Scientist: A tyrosine sits in the middle of this site, between a greasy helical face and some acidic side chains. The target is a PCI domain-containing protein from Schistosoma: MKLSLEHVKEKWRSNTDYHWVCEQFKSIRQDLTVQGIEDDFAVSVYEAHADVALEAGDFEEFHQCQSQLLRLHKEGLGVSRLLEFTAYRLLYYIFTLDILGKLIALRKLLYYPTGA

The starting minibinder is: NERQQKFRLMARLIRLLMRYIEENGIGSNGNLREQKRFVAGFLLSPEFERLIDAAVEVDDEGLSDEELDERLEELFLAAMDEFVERVRRERRR

How do they meet?

Colleague: All the structures and outcomes here are computed, and none is measured. That tyrosine is the target's Y88. The binder's first helix runs past it, from the target's F59 and F95 to L83, while its second and third helices cover the stretch from L82 to I94. Each mutant is compared with the parent, the best binder so far.

Scientist: Is complex formation favoured or disfavoured by M18I with L44F?

Colleague: Neither, by prediction. Binder position 18, in the first helix, still rests on the target's L83 and E84, and 44, in the second, on I94. Both seem to accept another nonpolar shape.

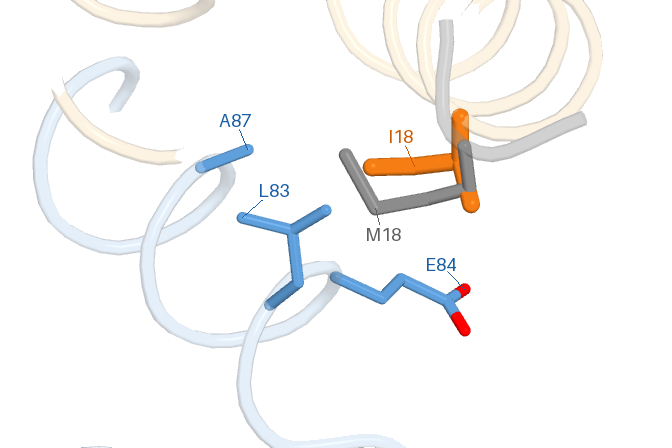
M18I near the target's L83, E84 and A87, with the old side chain gray, the new one orange and target residues blue. Only one of the repeated predictions is pictured each time, with dashes for its possible hydrogen bonds; only those that persist from model to model count as bonds in the text.

Scientist: Is the mutant with K6F and R8Q worse at binding than the parent?

Colleague: No, they're predicted to be comparable. In the first helix, F6 lies against the target's F95 as the lysine did. Q8 trades packing on the target's E55 for a hydrogen bond to its backbone and contact with G57. The binder's R3 loses its contacts while others form, so the changes may cancel.

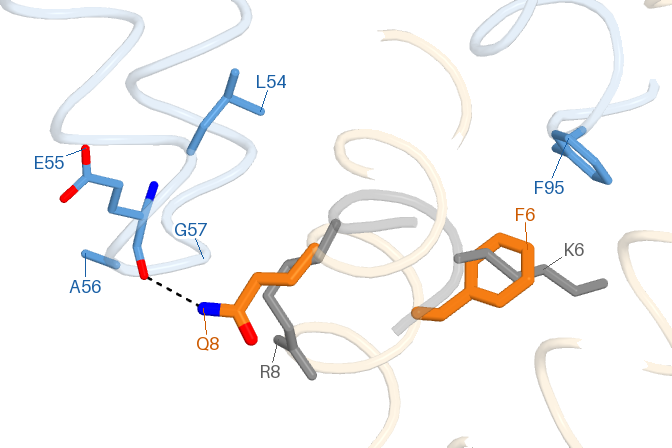
R8Q and K6F with the target's L54, E55, G57 and F95.

Scientist: Does R3L bring about stronger binding?

Colleague: No, predicted binding matches the parent's. Near the start of the first helix, arginine lies on the target's F59 and F95, whereas leucine touches F95 and T96. The charge appears dispensable.

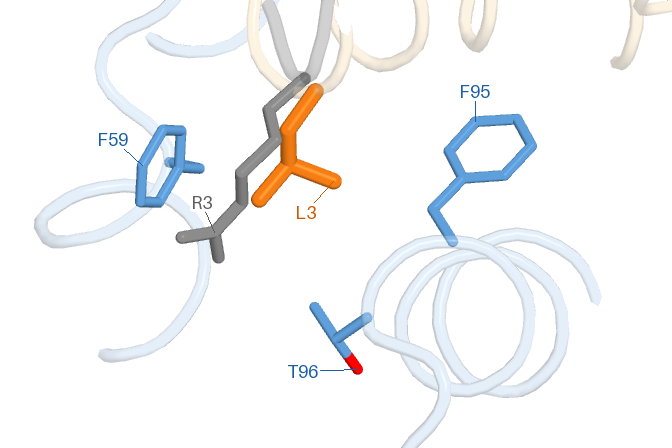
R3L beside the target's F59, F95 and T96.

Scientist: Were the binder to carry R3W and I21L, how would it fare?

Colleague: Likely worse than the parent. W3 keeps the target's F59 and F95, but at the helix's other end L21 only grazes the target's L83, which isoleucine packed against. The binder's L32 loses L83 too. Looser packing there may be the cost, though neither mutation is isolated.

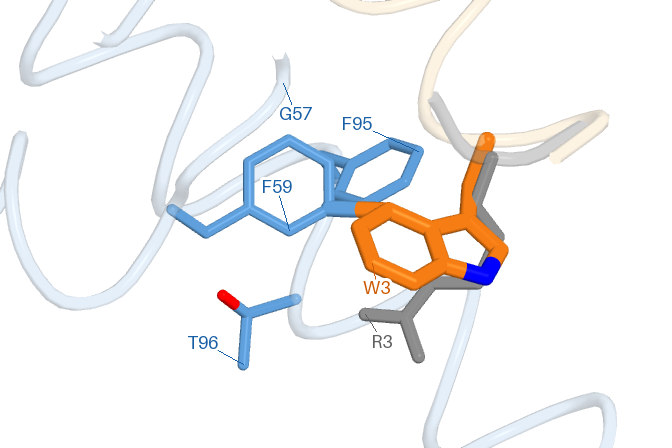
R3W near the target's G57, F59, F95 and T96.

Scientist: Will the target be bound less tightly after S28A?

Colleague: No, about as tightly in the prediction. Neither residue in this binder loop makes lasting contact with the target. The hydrogen bond from the binder's R15 to the target's Y88 disappears without evident cost.

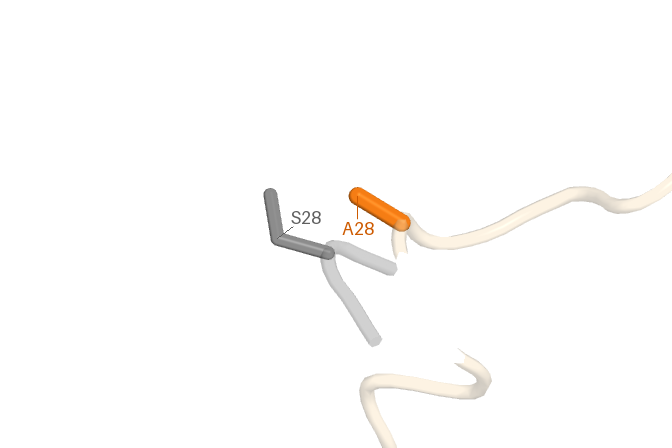
S28A, with no target residue close enough to be drawn.

Scientist: Do R37N and V39A favour the complex or disfavour it?

Colleague: They're predicted to disfavour it. Both are in the second helix, where position 37 has no stable target contact either way. V39 packs against the target's L83 and A87, and alanine reaches neither. That lost nonpolar cover is the likelier cause, although the mutations come together.

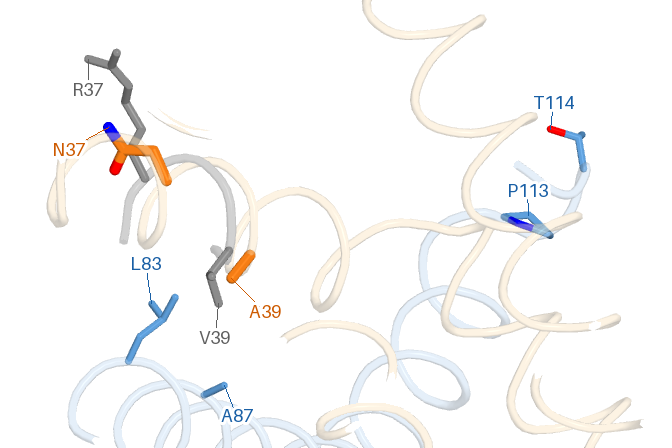
V39A and R37N with the target's L83, A87, P113 and T114.

Scientist: Is the L44S mutant a worse binder?

Colleague: No, it's computed to be comparable. The small, polar serine gives up leucine's contact with the target's I94, which suggests that this contact contributes little.

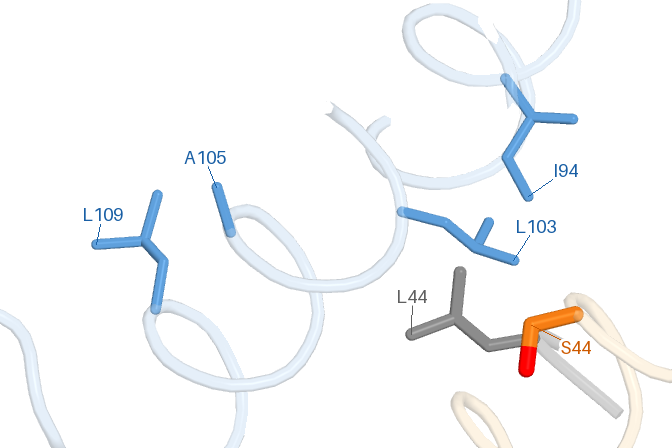
L44S near the target's I94, L103, A105 and L109.

Scientist: Does E49K strengthen binding?

Colleague: No, modelled binding stays about level. This reverses a charge in the third helix, but neither side chain holds on to the target.

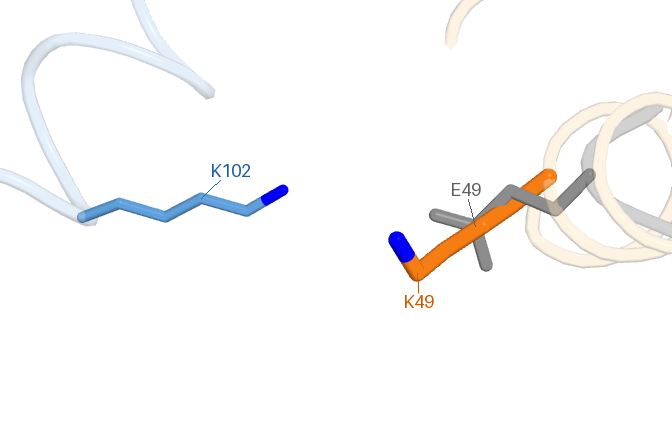
E49K and the target's K102.

Scientist: How would the binder fare with Q35M?

Colleague: Likely worse than the parent. Methionine, in the second helix, touches the target's L83 just as glutamine does, but the binder's neighbouring L32 loses its contact with L83. A greasier side chain may unsettle the packing around it.

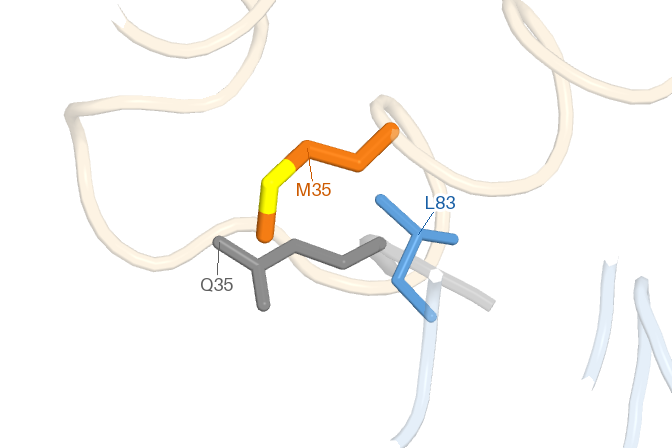
Q35M against the target's L83.

Scientist: Will Q4M with R33L loosen the binder's hold?

Colleague: No, it's expected to hold about equally well. In the first helix, M4 settles on the target's G57, which glutamine only brushed. In the second, L33 reaches the target's L110, where arginine had no firm contact. These additions at the rim bring no evident gain.

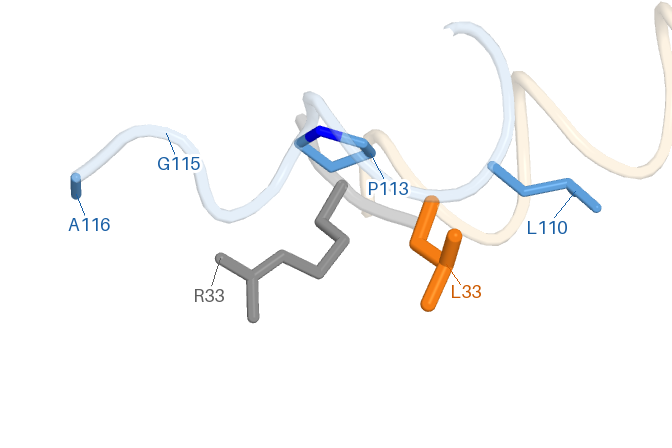
R33L near the target's L110, P113, G115 and A116.

Scientist: Is the complex favoured or disfavoured by R8E?

Colleague: Disfavoured, in the prediction. Arginine lies against the target's E55, while glutamate makes no lasting contact, and the binder's K6 and F7 lose contact with the target's F95 and G57, respectively. Since neutral glutamine was tolerated in the earlier pair, repulsion from E55 is a plausible explanation.

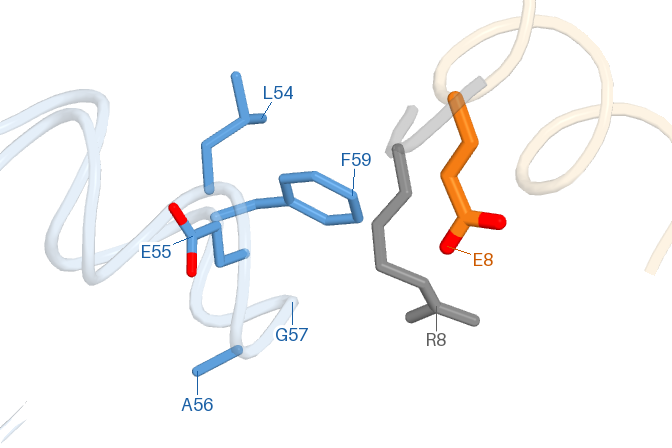
R8E with the target's L54, E55, A56, G57 and F59.

Scientist: Is the mutant with R3V and I21E worse at binding?

Colleague: Yes, it's predicted to be worse. V3 retains the target's F59 and F95, but E21 abandons the target's L83, and a carboxylate is a poor partner for leucine. Both mutants that weaken this contact from position 21 fare worse, though both also change position 3.

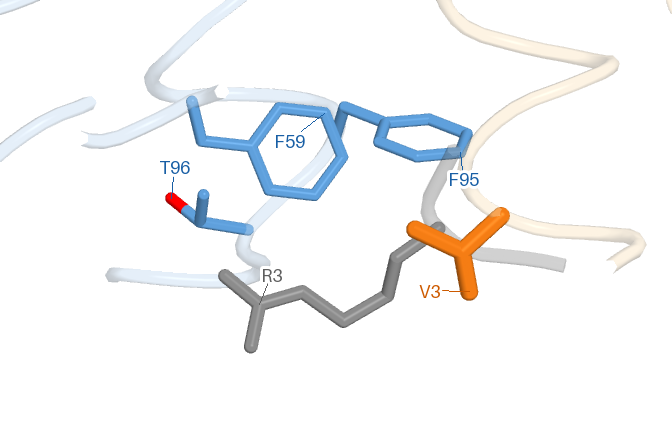
R3V beside the target's F59, F95 and T96.

Scientist: Does R3L with I14V bring about stronger binding?

Colleague: Yes, stronger binding is predicted, and this becomes the parent. L3 covers the target's F59 and F95. Midway along the first helix, V14 keeps isoleucine's contacts with the target's A87 and Y88 and adds E84. The binder's F7, M10 and I52 gain the target's Y92, Y88 and F95, respectively, so the smaller valine may let the helix settle closer. R3L alone made little difference, which points to I14V or the combination.

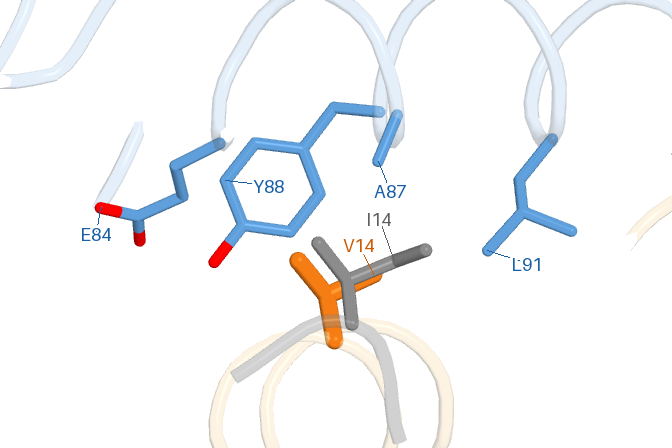
I14V among the target's E84, A87, Y88 and L91.

Scientist: Were that parent to carry M10G, how would it fare?

Colleague: Likely better, so the mutation is carried forward. In the first helix, M10 packs against the target's L54, F62, Y88, L91 and F95, whereas glycine just skims L91. The binder's Q4 gains the target's G57, but the contacts don't explain the improvement, and glycine usually destabilises helices. Relief of crowding is only a guess.

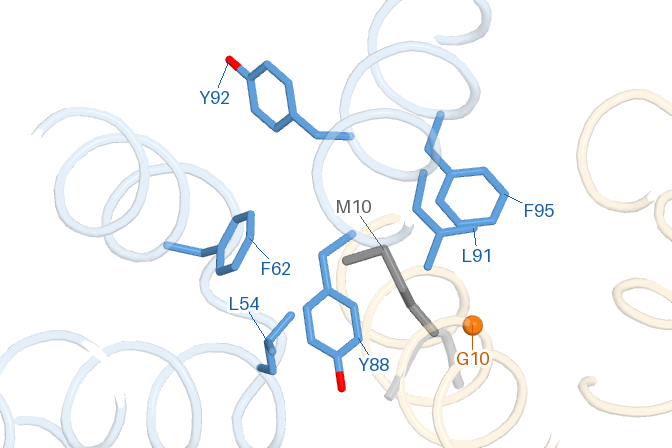
M10G facing the target's L54, F62, Y88, L91, Y92 and F95.

Scientist: Will the target be bound less tightly after F7D and R15Y?

Colleague: Yes, far less tightly by prediction, and the binder can't be placed reliably. In the parent's first helix, F7 nestles among the target's L54, G57, F59, F62, L91, Y92 and F95, while R15 forms a salt bridge with D51 and a hydrogen bond to Y88. Aspartate would bring charge into a greasy pocket, and tyrosine cannot make that salt bridge. Either could be responsible.

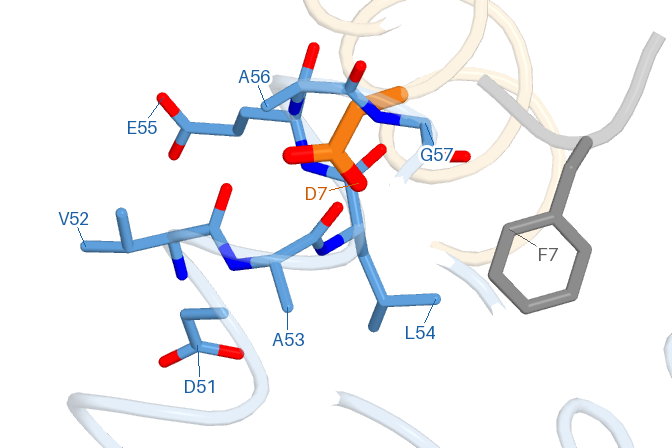
F7D, with the mutant laid onto the parent's pose, near the target's D51, L54, E55 and G57.

Scientist: Do R8N and F48E favour or disfavour the complex?

Colleague: They disfavour it, as modelled. N8 leaves the target's E55 and hardly reaches L54. In the third helix, E48 loses the packing that phenylalanine had on the target's L91. Both losses could matter, and they can't be separated.

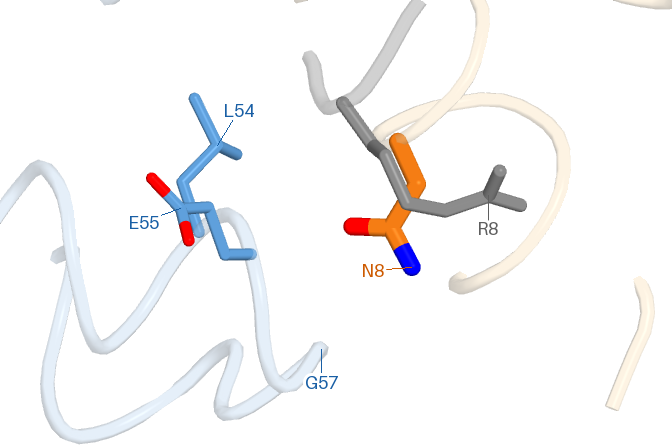
R8N near the target's L54, E55 and G57.

Scientist: Which design is best overall?

Colleague: The one carrying R3L, M10G and I14V, which is predicted to bind far better than the start: NELQQKFRLGARLVRLLMRYIEENGIGSNGNLREQKRFVAGFLLSPEFERLIDAAVEVDDEGLSDEELDERLEELFLAAMDEFVERVRRERRR

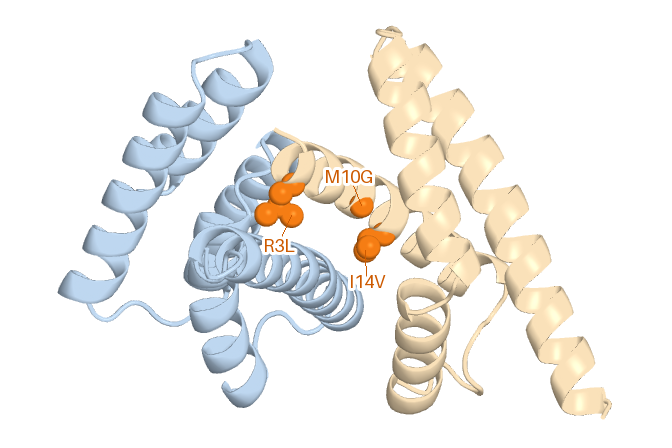
The final complex, with the target pale blue, the binder pale orange and side chains that differ from the start as orange spheres.

Scientist: So what does this target want from a binder?

Colleague: The predictions favour nonpolar cover of its helical face without excess bulk. The best design puts the binder's F7 in the pocket around the target's F59, F62 and L91, L3 on F59 and F95, and F48 on L91. Small residues suit the middle of the first helix: glycine at 10 and, at least alongside L3, valine at 14. Around the target's L83, they favour keeping the binder's I21, L32, Q35 and V39. At the acidic edge, the binder's R15 pairs with the target's D51, and R8 lies on E55.

Binder positions 28, 44 and 49 look tolerant, and extra nonpolar contact at the rim adds little. The predictions argue against glutamate at 8 and methionine at 35 and, less certainly because those mutations came in pairs, against shrinking 39 or putting acids at 7, 21 or 48.